Scientist: How does an antibody grip strands lined with lysine, arginine and polar amides? Those side chains are flexible and well hydrated, so a binder has to make up for the water it displaces. The target is a DUF4189 domain-containing protein from Alphaproteobacteria: MKTFVRVLATASLLVAAGTMAQAQCINKAGKGTGGNDDSAKFQAWEAVLQGTDWGMWGAWMASSQTVGVAPGYKVSNVKQRCSAGGALGRECIIQAKLCK

The starting binder is an antibody Fv: VH: QVQLLESGGKLVKPGGSLRLSCAASGFTLSEYFMIWIRQAPGKGLEWISYINPDSDIKIYADSLMGRFTISRDNAKNSLYLQMNSLRTEDTAVYYCARDEEIYVSDGGSTDVIDHWGQGTLVTVSS VL: DIVMTQSPLSLPVTPGEPASISCRSSQSLVNPDGRTLLEWYLQKPGQSPQLLIYLVSNRASGVPDRFSGSGSGTDFTLKISRVEAEDAGVYYCMQNFQLPYTFGGGTKVEIK

A model of the two together, with the target as the first chain:
Amino acid sequence: MKTFVRVLATASLLVAAGTMAQAQCINKAGKGTGGNDDSAKFQAWEAVLQGTDWGMWGAWMASSQTVGVAPGYKVSNVKQRCSAGGALGRECIIQAKLCK
Amino acid sequence: QVQLLESGGKLVKPGGSLRLSCAASGFTLSEYFMIWIRQAPGKGLEWISYINPDSDIKIYADSLMGRFTISRDNAKNSLYLQMNSLRTEDTAVYYCARDEEIYVSDGGSTDVIDHWGQGTLVTVSS
Amino acid sequence: DIVMTQSPLSLPVTPGEPASISCRSSQSLVNPDGRTLLEWYLQKPGQSPQLLIYLVSNRASGVPDRFSGSGSGTDFTLKISRVEAEDAGVYYCMQNFQLPYTFGGGTKVEIK
């Protein structure tokens, strides 16, 4: 009897529909280095944007260039950590949830 | 009803190892940032570790000096803290906690620690 | 790391009287979006901590309006307009501006 495969396929379709309704959210992290925390955070945030949507990164570069802003996305769950490291002296990691 | 329940705290000798567990119920643990926070007897709160939903980012307080490892098992809806090379200054109640987004009326938000477990006591003593 | 300094360390209060707790951060907690990432937690005797205030001044669900938070930049205050017996415990400020999240040393509020 091969009935369990068909039951799973039906349940998967319902789950997939629910997943697609979740507004296309992703979690992204980026790492940056710099001579101070501000420049390392800037590079870290660029990596987050580039890892999410290159067109959005381009819009960001053409607009505010503000760490924590993602044009066309809702940004939440921002976590950041800076420490000594990298060739320039400071290293920062930023992670965020981006929802469209 | 969200619940977090820590277990595994006990008396260990310096240099020993111990694994703490945190069982989550009422929510899907893999959707949340999870935290370990400790409190030495008669002292304040110290954040010690973070794990993101995808488990590919794990962050530790520098005071741990690489001796602890956070992990999760999503199938068991459980969070873990592996503690190695224990020292007397690691004596504390260890809390498992959930990080959650909360909103204000103007649409802004921040993250808060909305649920804490009861804590489990680790004593490191000769 | 951001150092959070609380005062006083101990605060005996007569029931019905106001209480005020100070918290200072070693650097600004203001995000580029203008929000200030400062929270207050209460740990009642024998209990785990619980959220009281987020974003400097917003009360968490179920927190009575006798609790109010204020401040800006690096200087913050938690006020209790009329202290009640159930308010006894240790109050902590916390910054979630960056990791590691750091707590103040705590202020023990005691009911006389």

Colleague: All structures and outcomes here are computed predictions, untested by experiment. I label binder residues heavy or light, and the rest are the target's. Numbering runs sequentially along each chain.

Initially, heavy D99 and D111 form salt bridges with target K79, and heavy D62 forms one with target R81. Light F97 and L99 hydrogen-bond through their backbones to target Q80.

Scientist: In the first round, do heavy D54N and light P100R improve binding?

Colleague: No, predicted binding is worse. Heavy D54 only grazes target N27, as light P100 does target R81, and the variant has no reliable pose. An arginine near R81 may be repelled, but the two replacements can't be judged separately.

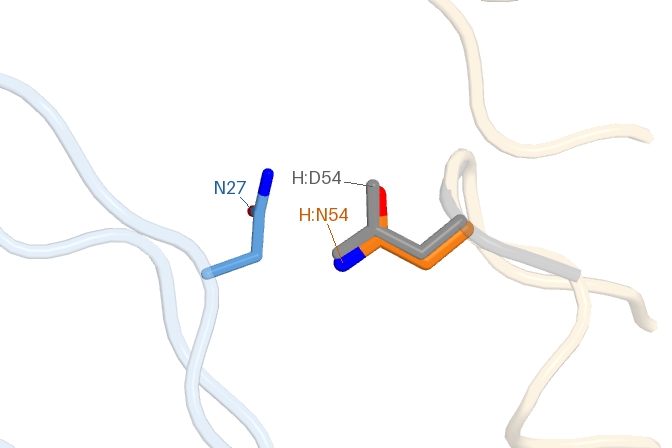
Heavy D54N near target N27, overlaid on the earlier pose, with the old side chain gray, the new orange and target residues blue. The close-ups each come from a single predicted structure, whose polar contacts are dashed; the text goes by what most predictions agree on, which may be fewer bonds.

Scientist: Can heavy E101R with light L99Q be regarded as beneficial?

Colleague: No, the pair is predicted to be highly detrimental. Heavy E101 rests against target S76, and light L99 against target R81. The new contacts are uncertain, though turning an acid into a base plausibly suits this positive surface poorly.

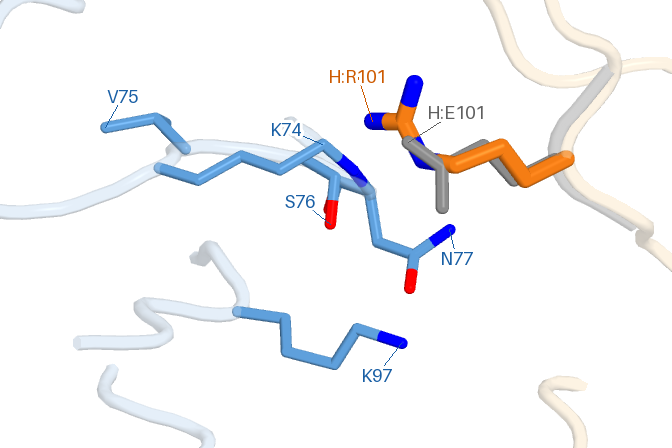
Heavy E101R overlaid on the earlier pose, with target K74, S76 and K97.

Scientist: Is light P32I a downgrade from the running best?

Colleague: Yes, a predicted downgrade. This CDR-L1 proline just brushes target T66 and V67, and the variant can't be placed confidently. Such faint contacts don't explain the loss.

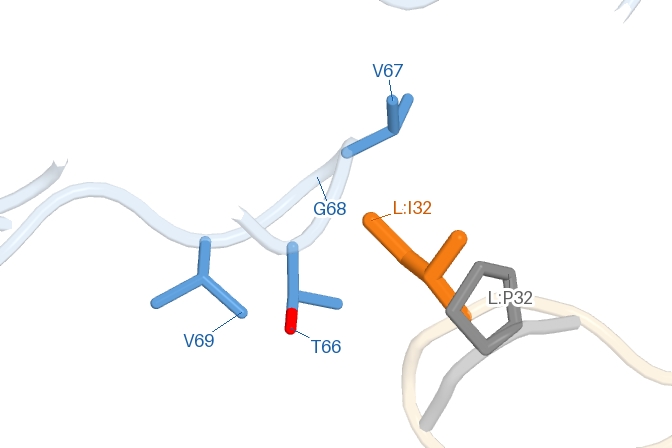
Light P32I overlaid on the earlier pose, beside target T66 through V69.

Scientist: Describe how heavy Y103E with light L99T compares.

Colleague: It is modelled to bind far more weakly, with no dependable pose. Heavy Y103 lies against target K74, and light L99 against target R81. Both may cover the hydrocarbon stems of those basic residues better than their replacements can.

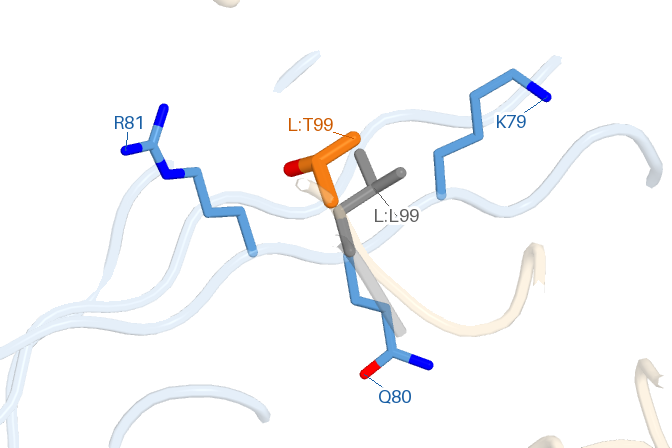
Light L99T with target K79, Q80 and R81.

Scientist: Do heavy I57Q and light P32I bring stronger binding?

Colleague: No, computed binding weakens. Heavy I57, in CDR-H2, nestles against target A29 and Q95, and where glutamine would sit is unclear. Light P32I is unfavorable alone, so the glutamine isn't necessarily to blame.

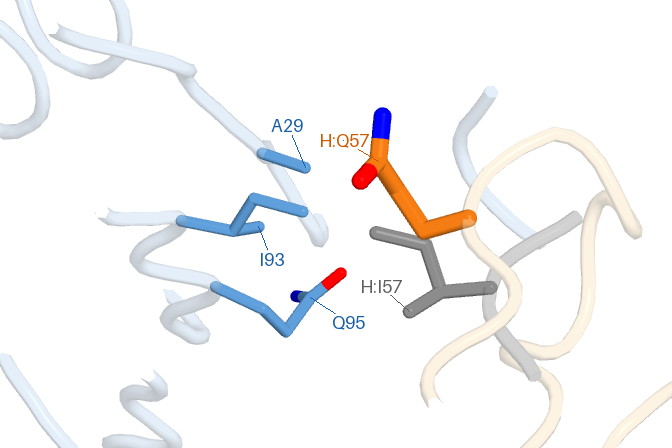
Heavy I57Q with target A29, I93 and Q95.

Scientist: After heavy Y103R and D111E, does binding go down?

Colleague: Yes, it is expected to fall, and the pose is uncertain. Arginine would put a positive charge where the ring meets target K74. Glutamate keeps the charge of heavy D111, but its extra length might disturb the bonds to target N77 and K79.

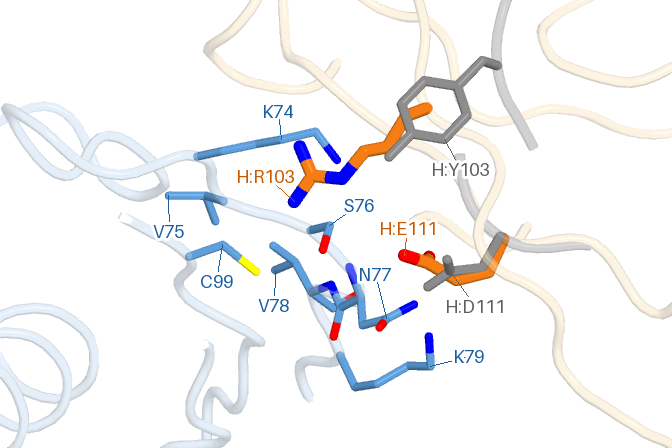
Heavy D111E and Y103R overlaid on the earlier pose, with target K74, N77 and K79.

Scientist: Do heavy E101N and light L99S make it bind better?

Colleague: No, it binds worse in the prediction. The side chain against target S76 loses its charge, and the one against target R81 loses most of its hydrocarbon. Either could matter, and there is no trustworthy pose to consult.

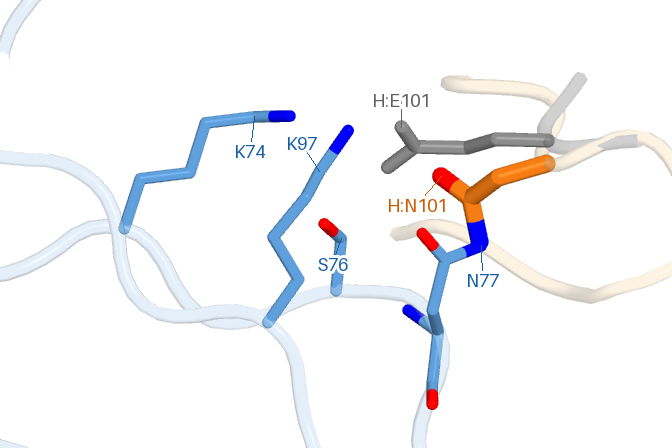
Heavy E101N overlaid on the earlier pose, with target K74, S76, N77 and K97.

Scientist: Is heavy D111R with light F97L beneficial?

Colleague: No, it is computed to be severely detrimental, leaving the pose unresolved. Arginine replaces an acid paired with target K79, probably turning attraction into repulsion. Light F97 binds target Q80 through its backbone, so losing its ring is harder to interpret.

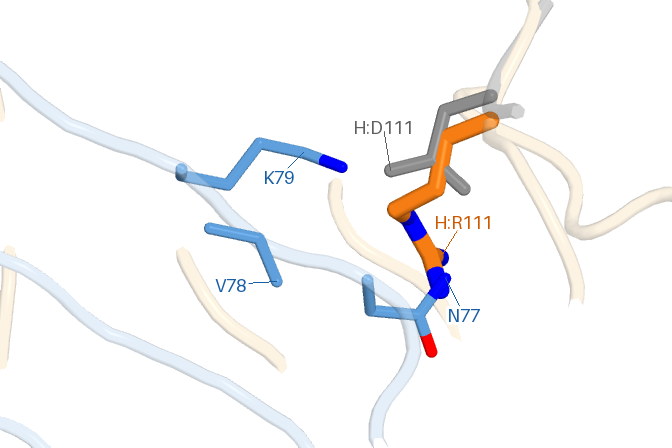
Heavy D111R overlaid on the earlier pose, with target N77, V78 and K79.

Scientist: Should heavy D54L with light L99R count as a downgrade?

Colleague: Yes, the prediction makes it a downgrade. Heavy D54 hardly reaches target N27, whereas light L99 lies directly against target R81. The new arrangement is unknown, but adjacent arginines could repel each other.

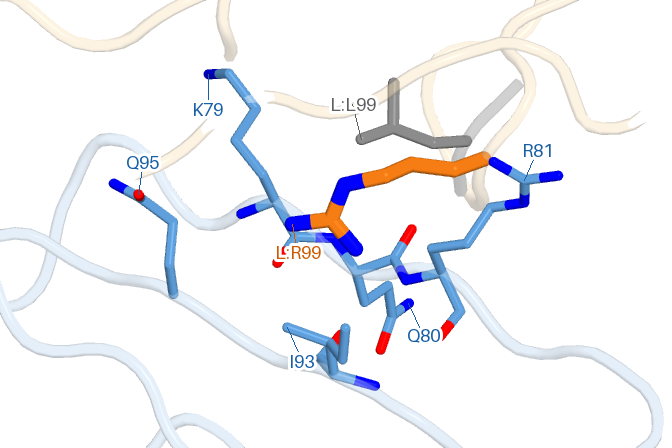
Light L99R overlaid on the earlier pose, with target K79, R81, I93 and Q95.

Scientist: How does light Y101N compare with the running best?

Colleague: Its modelled binding is much weaker, so the starting design remains the running best. This CDR-L3 tyrosine only skims target K79, and the variant finds no convincing pose. That contact doesn't account for so large a loss; perhaps the ring also supports neighboring loops.

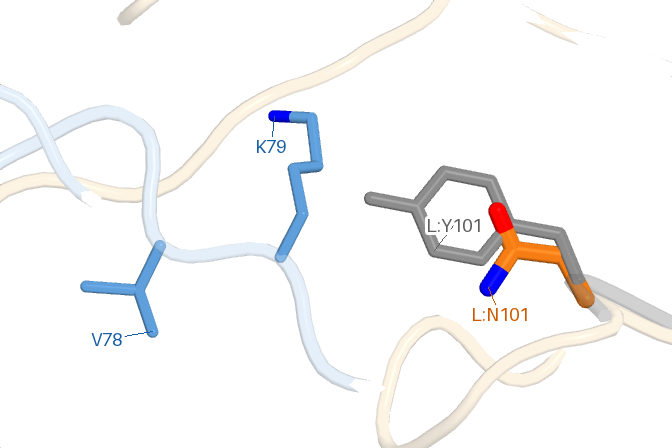
Light Y101N overlaid on the earlier pose, with target V78 and K79.

Scientist: Do heavy T110V and light L99W strengthen binding?

Colleague: Yes, stronger binding is predicted, and both are carried forward. Light L99 had a backbone bond to target Q80 and leaned on R81. In a shifted pose, tryptophan gives up that bond but spreads across target K79, Q80, R81, I93 and Q95. Its broad ring seems well suited to their hydrocarbon portions.

Heavy V110 grazes target N77, whereas threonine had no steady contact. Heavy F33 and Y50 leave target K79, the former gaining contact with N27 and the latter a hydrogen bond to Q95, while heavy E101 reaches target K97. This round alone can't divide the credit.

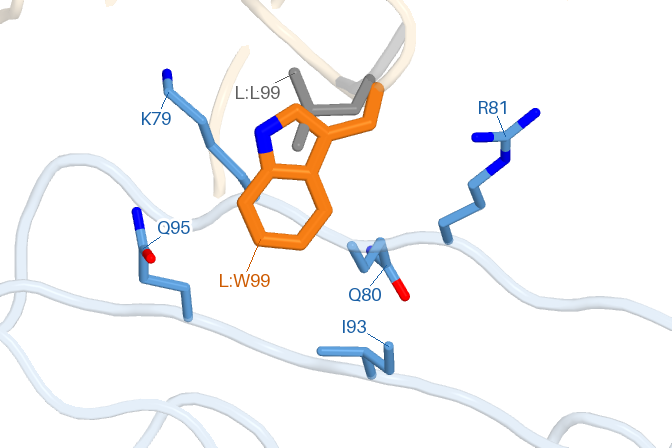
Light L99W with target K79, Q80, R81, I93 and Q95, the old binder overlaid on the new pose.

Scientist: On this background, does binding drop with light P32I?

Colleague: Yes, predicted binding drops again. The proline now sits against target V78. Isoleucine keeps that contact and adds target G68, but the pose moves: light N31 loses its packing against V78, and heavy Y103 and S109 lose theirs against target K97. Proline's rigidity may help position the loop on both backgrounds.

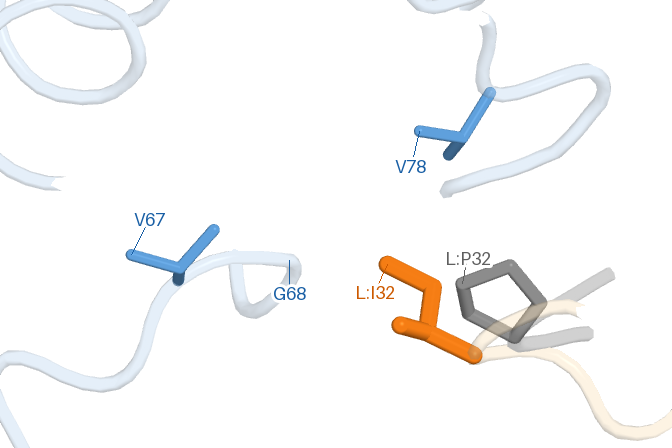
Light P32I with target V67, G68 and V78.

Scientist: Does light W99I improve binding?

Colleague: No, computed binding is far worse. The tryptophan's broad contact gives way to an uncertain pose. This replacement isolates the position and suggests that hydrophobicity alone is insufficient: the large, flat ring probably matters.

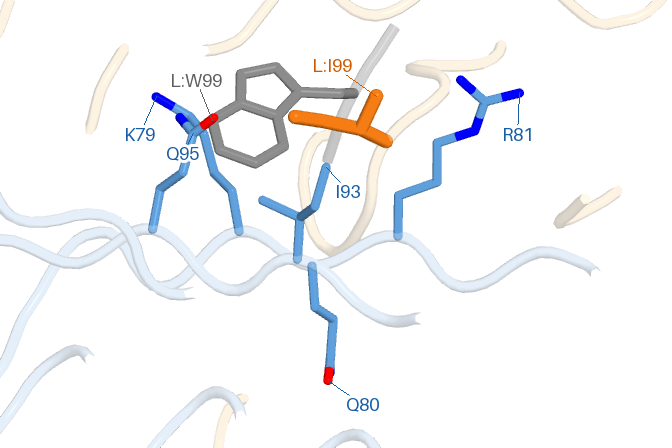
Light W99I with target K79, Q80, R81, I93 and Q95.

Scientist: Can heavy D106Q be called beneficial?

Colleague: No, it is predicted to be detrimental. The CDR-H3 aspartate lightly touches target K74. The glutamine variant gains a backbone hydrogen bond there, but the binder shifts and light N31 and P32 lose their packing against target V78. That loss, or the missing negative charge, may outweigh the new bond.

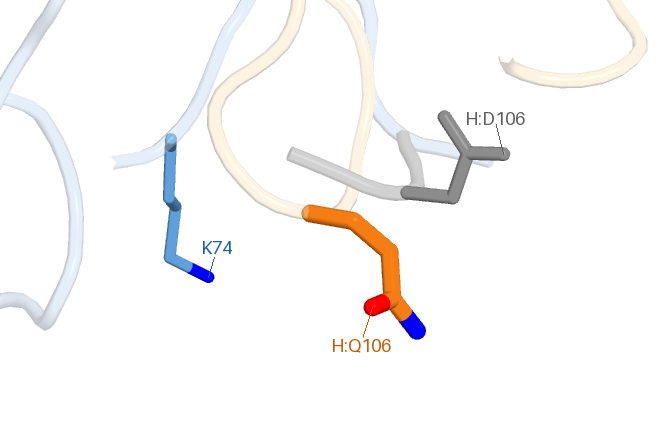
Heavy D106Q with target K74, the old binder overlaid on the new pose.

Scientist: Is heavy S109A a downgrade?

Colleague: No, it is a predicted upgrade and joins the running best. Like serine, alanine rests against target K97, and as the pose adjusts its backbone hydrogen-bonds to target S76, although heavy Y103 lets go of K97. Dropping the hydroxyl may let CDR-H3 settle against the strand.

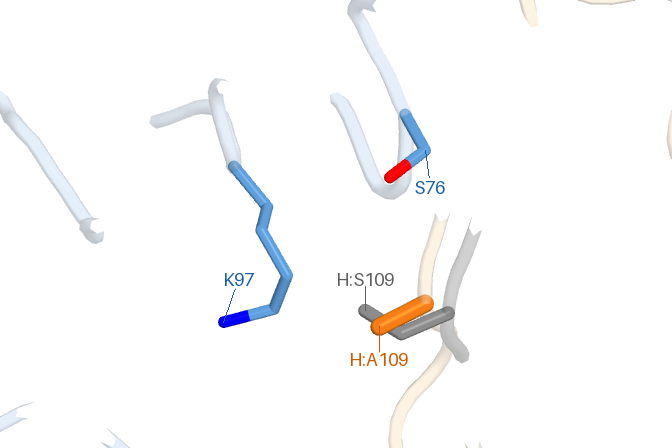
Heavy S109A with target S76 and K97, the old binder overlaid on the new pose.

Scientist: Describe binding with light R35N and Q98N.

Colleague: It is modelled as tighter, and both replacements are kept. Light R35 held a positive charge near target K74, while asparagine makes no steady contact. Light Q98 only brushed target Q80, but the shorter asparagine hydrogen-bonds to its backbone.

The pose shifts, and light D33 gains a hydrogen bond to target S76. Light N31 loses its bonds to the target backbone, and heavy I59 leaves target R81. Reduced repulsion and the new bonds could both contribute.

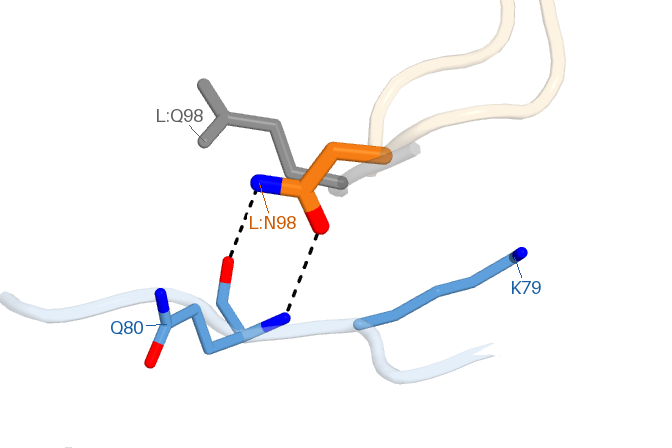
Light Q98N with target K79 and Q80.

Scientist: Do heavy I57N and D111T bring stronger binding?

Colleague: No, binding is expected to weaken. Heavy N57 keeps isoleucine's contact with target A29 but trades I93 for a hydrogen bond to Q95. Heavy D111 had a hydrogen bond to target N77 and a salt bridge, by now with K97, whereas threonine merely skims N77 and K79. Contacts gained elsewhere as the pose moves apparently don't compensate, though either replacement could be responsible.

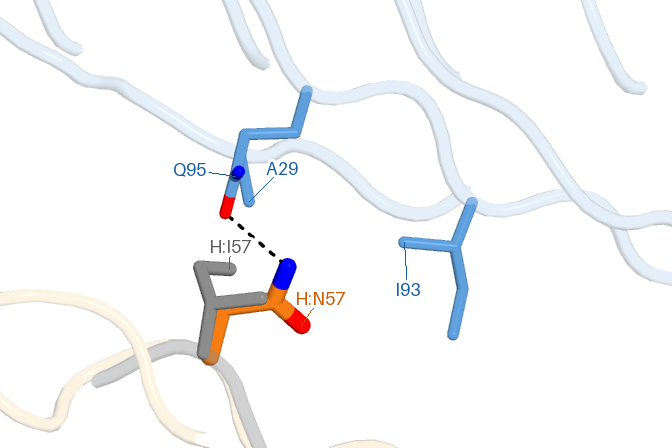
Heavy I57N with target A29, I93 and Q95, the old binder overlaid on the new pose.

Scientist: Which design is best overall?

Colleague: The one with heavy S109A and T110V plus light R35N, Q98N and L99W. It has a confidently modelled interface and is predicted to bind far better than the start: VH: QVQLLESGGKLVKPGGSLRLSCAASGFTLSEYFMIWIRQAPGKGLEWISYINPDSDIKIYADSLMGRFTISRDNAKNSLYLQMNSLRTEDTAVYYCARDEEIYVSDGGAVDVIDHWGQGTLVTVSS VL: DIVMTQSPLSLPVTPGEPASISCRSSQSLVNPDGNTLLEWYLQKPGQSPQLLIYLVSNRASGVPDRFSGSGSGTDFTLKISRVEAEDAGVYYCMQNFNWPYTFGGGTKVEIK

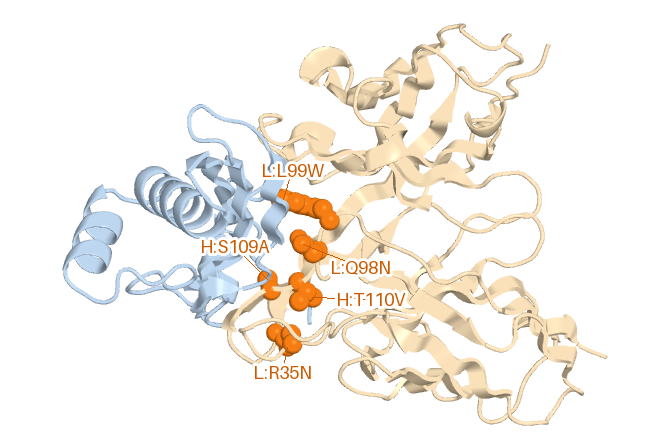
The final complex, target pale blue and binder pale orange, with side chains that differ from the start as orange spheres.

Scientist: So what does this target want from a binder?

Colleague: The predictions favor acids facing its basic residues: heavy D62 at target R81, heavy E100 at R6, heavy D106 at K74, and heavy E101 and D111 at K97. They also favor broad packing surfaces, especially tryptophan at light 99 across target K79 to R81 and Q95, alongside light Y101 and heavy F33, I57 and Y103.

Small residues complete the predicted fit, with alanine at heavy 109 and, though never changed alone, asparagine at light 98, each making a hydrogen bond that involves backbone. The predictions argue against replacing light P32, stripping the ring from light 99 or 101, or trading the acid at heavy 106 for an amide. Less directly, since that evidence comes from paired replacements, they discourage positive charge near the target's lysines and arginines.